The target is a phosphotyrosine protein phosphatase I domain-containing protein from Bacillaceae.

Target sequence: MRLLYVCTGNTCRSPMAAALTEKLGKELALPYALEVRSRGLYAAPGDPLSQYAREALGERGIEMEHQAAMLEEEDMKWADLVLTMTMQHKRHLWEEFPDFQDKTFTLKEYIREHGPQKAAGADAEATGASPAAEAEGPEESKAKQPQESGESGDGPDDFSWEYLESYFSSLDVRDPFGGELEVYRQTRDELEENIRHLLQLLAASVSQPEDAL

Starting minibinder sequence: SEDELILILIKSPRFARKVIEAMRYWFGGSPRIVKAIKEFERLVEEAQKGNKEAYKEAIKAFKEVSKIIREQHGNIGQFFYEQLIEAVRKKQQ

The two are predicted to dock like this:
Amino acid sequence: MRLLYVCTGNTCRSPMAAALTEKLGKELALPYALEVRSRGLYAAPGDPLSQYAREALGERGIEMEHQAAMLEEEDMKWADLVLTMTMQHKRHLWEEFPDFQDKTFTLKEYIREHGPQKAAGADAEATGASPAAEAEGPEESKAKQPQESGESGDGPDDFSWEYLESYFSSLDVRDPFGGELEVYRQTRDELEENIRHLLQLLAASVSQPEDAL
Amino acid sequence: SEDELILILIKSPRFARKVIEAMRYWFGGSPRIVKAIKEFERLVEEAQKGNKEAYKEAIKAFKEVSKIIREQHGNIGQFFYEQLIEAVRKKQQ
């Protein structure tokens, strides 16, 4: 199983996800081989892991040397599954690499879609929208979220754009950039929990009858 | 029902524009869905101009867009569909 994690700068979220995946892969008795990469959409090649990301991983016993790398088509070909941190990252990859859309998801989207709980709208964890979490580099292209404001005019009274936007934003891993160490710890803990679910889902998928055939 | 949603979209051009923009923003990655959304948008605009045949075709186009979204996005696509249909269903009661 070849996993590719993608964020903007490849100095925070995606390298943390990769490191946590490797750690959890050693802790779990997985029925499959695991290979992991992380890349950035707008990485400065060679940039180190951000200091707070390194400290947050260090609290989990993880020490790594990291050099940021730009995502290239070869990485998309290499991956069995491409996992972005946000819907904006996913949309960027779909536009740039349309041939690979079938294996490209956000991390939290993939878990939601393939998890044991399938009840639509039963997502009680659609908590308030996070603060304007922002990409650490130039952001992806001009893909825009729908406007939320007073253009809600003549639509049905019960329809809430805020509720819909909150649901979709809940599928993003927030950018910790510009925050204190505690924000990076929260990001680490969110990634660790979701990646544990991911690895267990993939283990169940490998054991499915279609793989035995 | 999809019929009732399309009637609302025809009567509410600003809401229709936002629905179509949301389809593009959250689901508009593949050539298949991009083409389906574009055809749906065209038919809604023609129906807004009073074309009754475009109204019937817009219902079919919405079903096609919804089918693709649910195929490509599973529960997330189903959630989007249900929010649109539920709001319409509550308004009719």

Every structure and binding outcome described here comes from computation rather than experiment.

## Variant 1: F79A+K91L

Status of F79A+K91L: predicted affinity is diminished versus the parent, here the starting design. In binder helix 5, F79 rests against target G121, Y163, L164 and Y167, whereas alanine only grazes Y163. Leucine at binder position 91 keeps the contact with target P156. The binder also adopts a different pose. Loss of the ring is the likelier cause, although the mutations are not tested separately.

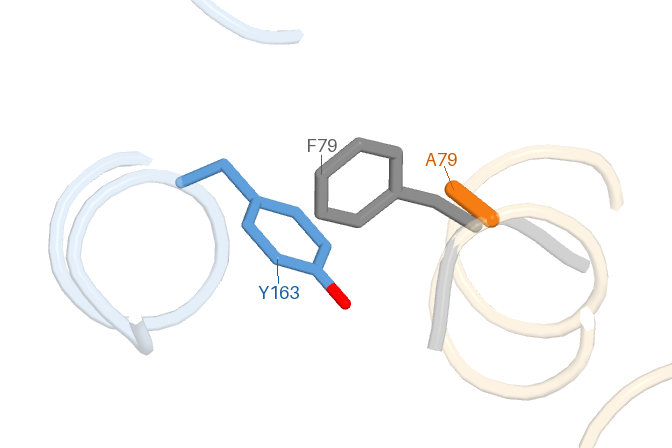
F79A near target Y163, with the old binder laid onto the new pose, the old side chain gray, the new one orange and target residues blue. Throughout, dashed lines are the polar contacts of just the one model drawn; only those that persist from model to model count as bonds in the text.

## Variant 2: A22F

A22F probably makes a better binder, according to the prediction. In helix 2, alanine reaches only target W161, while phenylalanine also meets L164, E165 and F168. Nearby, binder W26 trades target L164 and E165 for M87 and S169. The ring appears to cover a largely hydrophobic surface that a methyl group cannot span. This variant becomes the parent.

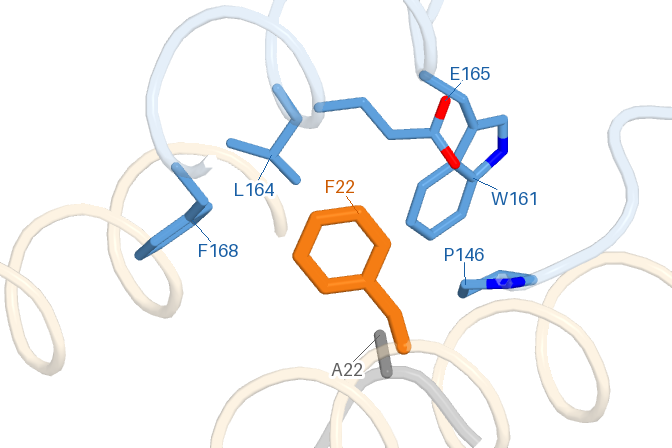
A22F with target W161, L164, E165 and F168.

## Variant 3: S12N+F22R+W26Y+I76A

Following S12N+F22R+W26Y+I76A, the target is expected to be bound less well than by the parent. Binder R22 forms a salt bridge with target E165 but gives up L164 and F168. Binder A76 retains only target F168, Y26 exchanges target M87 and S169 for L164, and N12 has no stable partner. The pose shifts, and the new charge pair apparently cannot repay the lost packing.

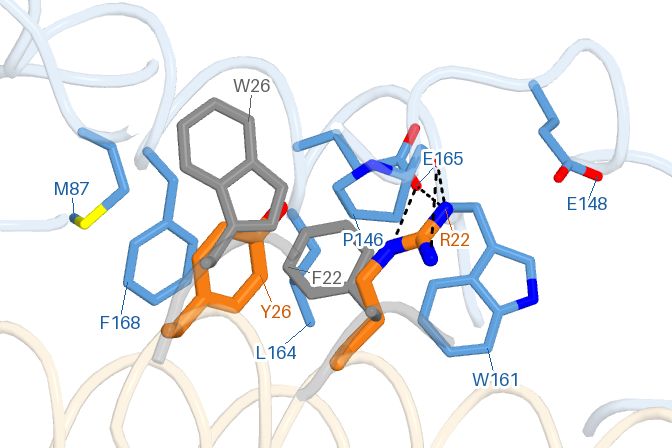
W26Y and F22R with target M87, W161, L164, E165 and F168.

## Variant 4: E21H+F22M+Q83I+L84M

Status of E21H+F22M+Q83I+L84M: computed affinity falls below the parent's. Binder M22 keeps only target W161, while I83 in helix 5 adds target F159 and Y163. Binder M84 still meets target F159, and position 21 makes little contact either way. Extra packing along helix 5 seems insufficient to replace the ring at 22.

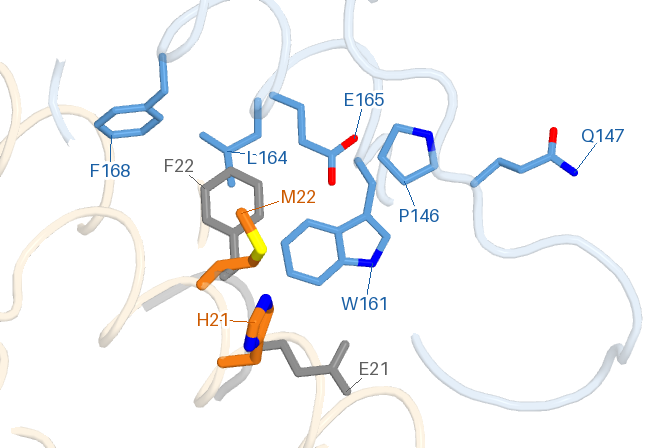
F22M and E21H with target Q147, W161, L164, E165 and F168.

## Variant 5: K18L+G28P

K18L+G28P is predicted to make a far worse binder. In the parent, K18 in helix 2 lies against target E148 and W161, and loop residue G28 skims target R91 and W94. The variant cannot be placed reliably, so there are no new contacts to interpret. Proline may deny the loop a conformation that glycine allows.

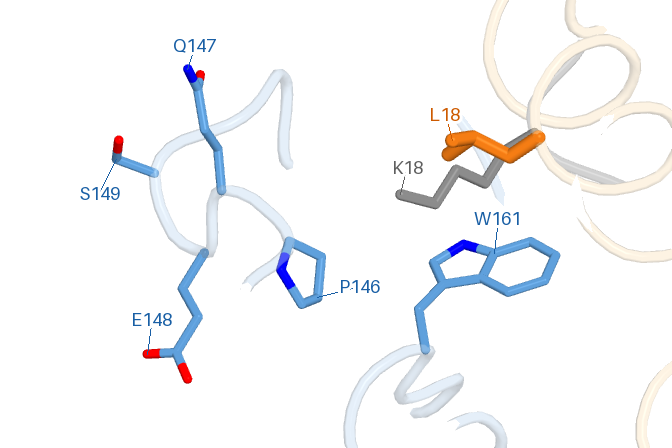
K18L with target P146, Q147, E148, S149 and W161.

## Variant 6: G28V+I76L

Following G28V+I76L, modelled binding is far weaker than the parent's. Binder L76 keeps target Y167, F168 and L171 and exchanges E109 for M87, while V28 hardly reaches the target. Elsewhere, binder Y25 and N75 lose their backbone hydrogen bonds to target Q88 and E113, respectively. A branched residue in the loop, or the altered shape at 76, may disturb these contacts indirectly.

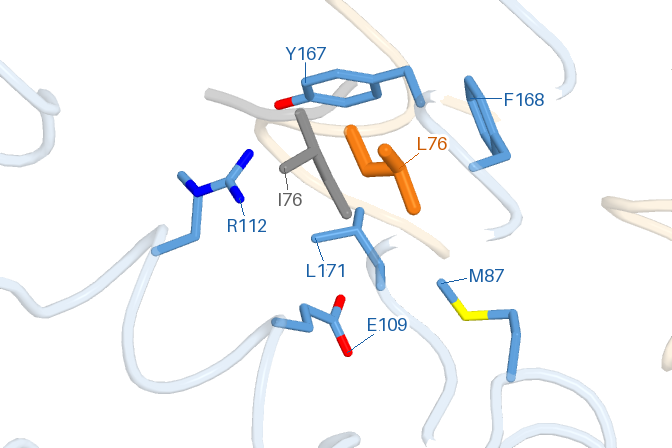
I76L with target M87, E109, Y167, F168 and L171.

## Variant 7: S12I+P13I+F15A+Q72N

Status of S12I+P13I+F15A+Q72N: predicted affinity is greatly diminished versus the parent. Binder F15, early in helix 2, normally covers target G155, P156, F159 and W161. Binder S12 hydrogen-bonds to the backbone of target G155, and Q72 leans on target W94. No dependable pose emerges for the variant. Removing the F15 ring plausibly costs an anchor, but the other mutations may contribute.

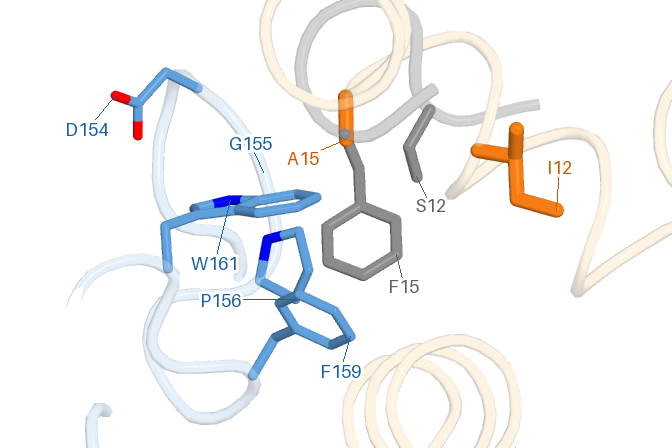
F15A and S12I with target D154, G155, P156, F159 and W161.

## Variant 8: K18G+F22W+N75D+K91M

K18G+F22W+N75D+K91M probably makes a worse binder, as modelled. Binder W22 reaches target Q145 and P146 but loses L164 and F168, suggesting that a larger ring need not fit better. Binder G18 nearly lets go of target W161, and M91 loses a hydrogen bond to target G155. Binder D75 gains a salt bridge to target K118 but sits near E113, whose like charge may repel it.

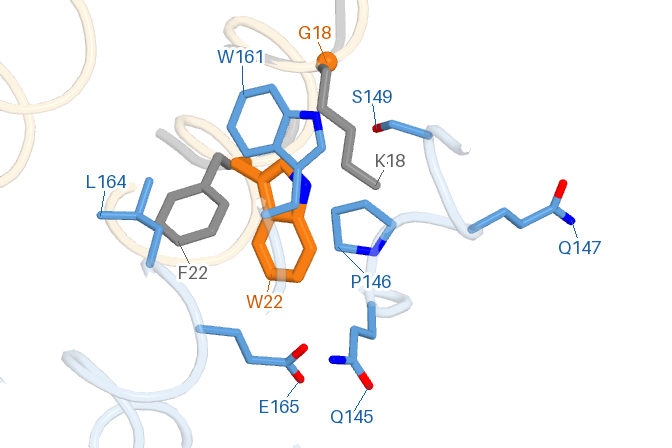
F22W and K18G with target Q145, P146, W161, L164 and E165.

## Variant 9: N75A+F79D

Following N75A+F79D, the target is predicted to be bound far less well than by the parent. Binder A75 preserves the backbone hydrogen bond to target E113. Binder D79 forms a salt bridge with target R112 and a hydrogen bond with Y167, but abandons Y163 and L164. These polar interactions seem a poor substitute for aromatic packing.

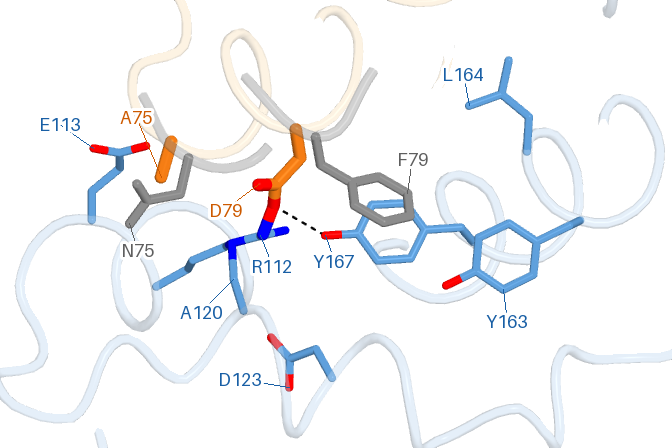
F79D and N75A with target R112, E113, Y163, L164 and Y167.

## Variant 10: Y25H+G29H+G74D+F79M

Status of Y25H+G29H+G74D+F79M: computed affinity drops far below the parent's. The mutations replace binder Y25, which contacts target Q88 and K144 through P146, along with the F79 ring and two loop glycines at the fringe of the interface. The resulting pose is too uncertain to show which change matters.

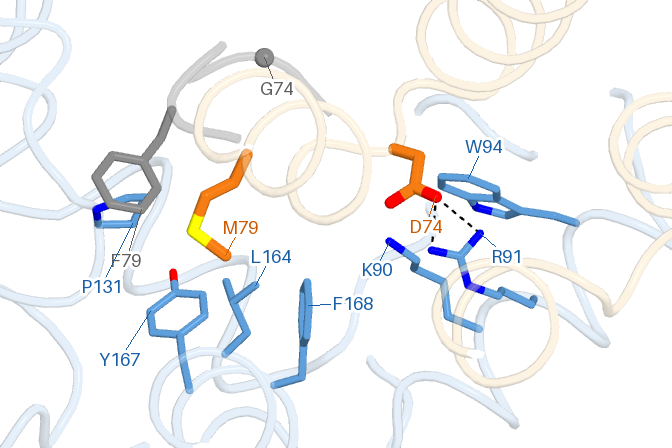
F79M and G74D with target K90, R91, W94, L164, Y167 and F168.

## Variant 11: S30K

S30K is expected to make a worse binder. Serine in this loop only brushes target W94 and Q101, whereas lysine lies against both and forms a salt bridge with D102. However, binder Y25 loses its hydrogen bond to target Q88, W26 leaves target S169, and Q72 leaves target W94. An attractive local interaction can apparently cost more elsewhere than it earns.

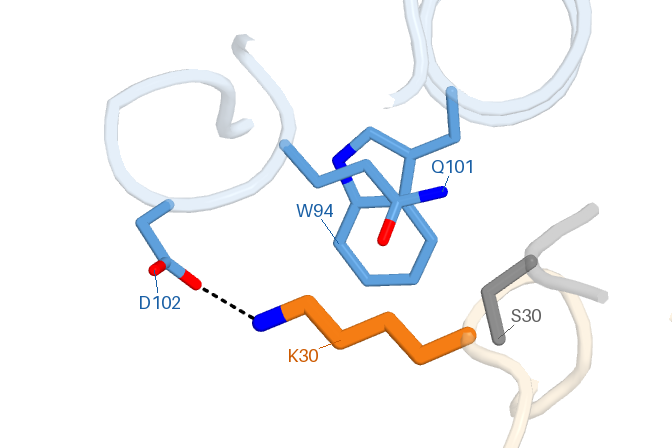
S30K with target W94, Q101 and D102.

## Variant 12: R14M+F22M+F27Y+G74S

Following R14M+F22M+F27Y+G74S, predicted binding is much weaker than the parent's. Binder M14 loses the salt bridge to target E151, and M22 loses target E165 while keeping W161, L164 and F168. Binder Y27 almost disengages from target F168, perhaps because its hydroxyl is poorly accommodated. Hydrogen bonds from binder S74 to target E113 do not rescue the combination.

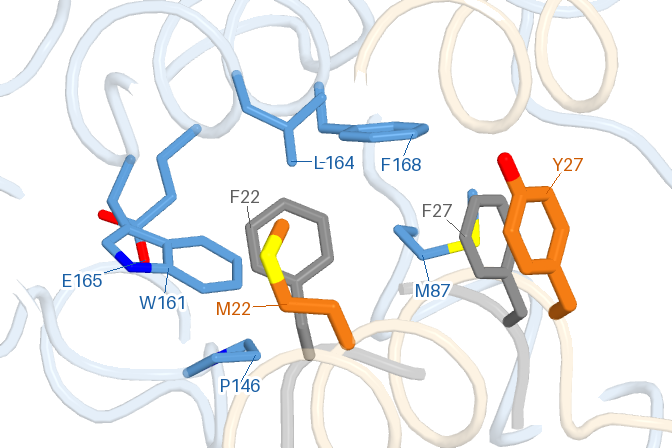
F22M and F27Y with target M87, W161, L164, E165 and F168.

## Variant 13: R14N+N75K

Status of R14N+N75K: predicted affinity is improved over the parent. At the start of helix 5, K75 keeps the backbone hydrogen bond to target E113, adds a bond to that residue's backbone and packs against it. Binder N14 stays on target D154 but loses the salt bridge to E151. A long, positive side chain beside a glutamate is a plausible source of the gain, although K75 is not tested alone. Both mutations join A22F in the new parent.

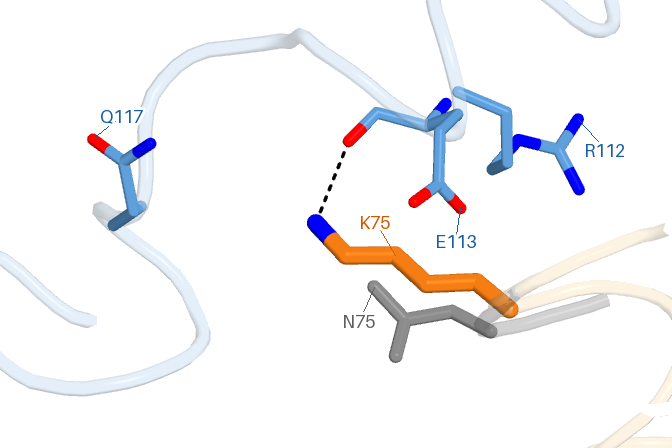
N75K with target R112, E113 and Q117.

## Variant 14: G28W+L84M

G28W+L84M probably makes a worse binder, by computation. Despite its size, binder W28 only grazes target R91, and M84 meets target F159 as leucine does. The backbone hydrogen bond of binder Y25 moves from target Q88 to R91. These small changes do not clearly explain the decline.

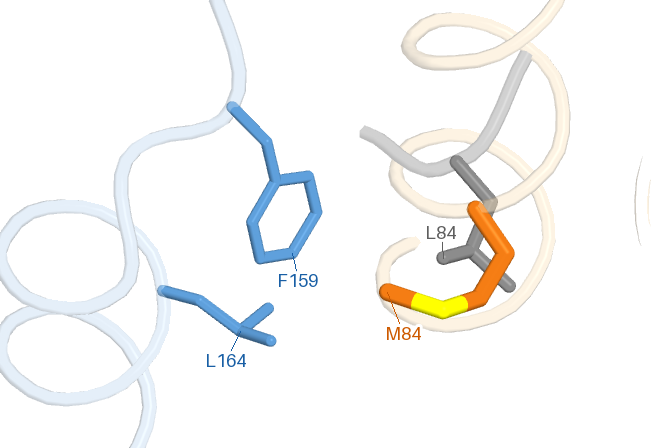
L84M with target F159 and L164.

## Variant 15: F79N+K90R

Following F79N+K90R, the target is expected to be bound more weakly than by the parent. Binder N79 hydrogen-bonds to target Y163 and touches Y167 but loses L164. Binder R90 adds a hydrogen bond to the backbone of target D158. Again, polar bonds seem unable to replace the broad hydrophobic face of F79.

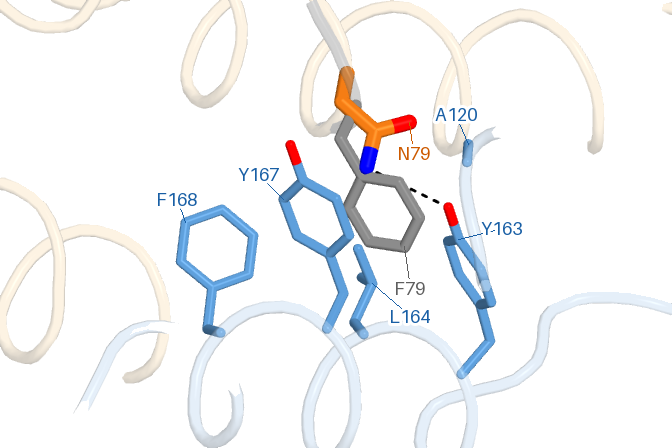
F79N with target Y163, L164, Y167 and F168.

## Variant 16: N14R+V19M+V65A+E71K

Status of N14R+V19M+V65A+E71K: modelled affinity rises above the parent's. Binder M19 in helix 2 rests on target W161, as valine does. The restored R14 has no stable target contact, nor do positions 65 and 71 in helix 4. Binder Q72 gains a hydrogen bond to target Q101, while bonds to target D154 disappear. The contacts leave the gain largely unexplained, although E71K may suit the target's overall negative charge. All four mutations are kept.

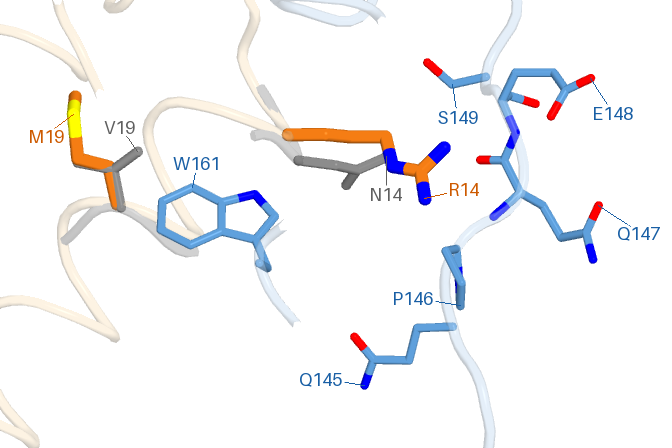
N14R and V19M near target P146, E148 and W161, with the old binder laid onto the new pose.

## What the target favors

The best design is variant 16, which differs from the start by V19M+A22F+V65A+E71K+N75K. It is predicted to bind far better than the starting design, and its interface is modelled with confidence.

Final sequence: SEDELILILIKSPRFARKMIEFMRYWFGGSPRIVKAIKEFERLVEEAQKGNKEAYKEAIKAFKEASKIIRKQHGKIGQFFYEQLIEAVRKKQQ

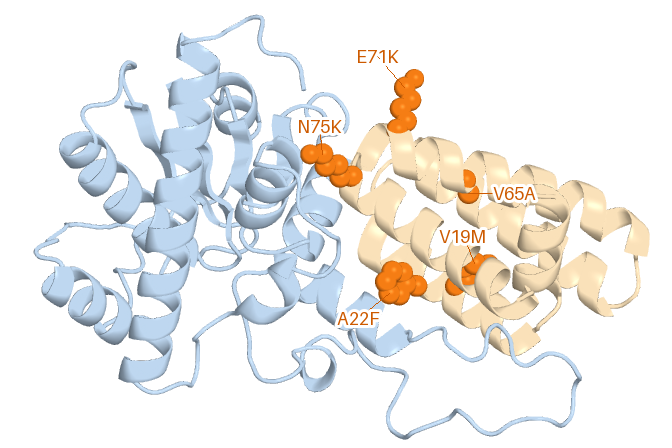
The final complex, with the target pale blue, the binder pale orange and side chains that differ from the start as orange spheres.

The predictions favor a hydrophobic face built from binder helices 2 and 5. On helix 2, F15 covers target P156, F159 and W161, while K18 and M19 also meet W161, and W26 and F27 meet target F168. Phenylalanine at 22, spanning target W161, L164, E165 and F168, is the only improvement demonstrated in isolation. On helix 5, I76, F79 and F80 together cover target Y163, L164, Y167, F168 and L171, while L84 and A87 rest on target F159.

At the rim, the predictions favor polar partners: binder K75 beside target E113, Q72 beside target Q101, and the Y25 backbone bonded to target Q88.

They disfavor arginine, methionine or tryptophan at binder position 22, removal of the ring at 15 or 79, and replacement of G28 or I76, although each of these lessons rests on combined mutations. They also argue against adding a salt bridge or hydrogen bond at the expense of the central aromatic packing.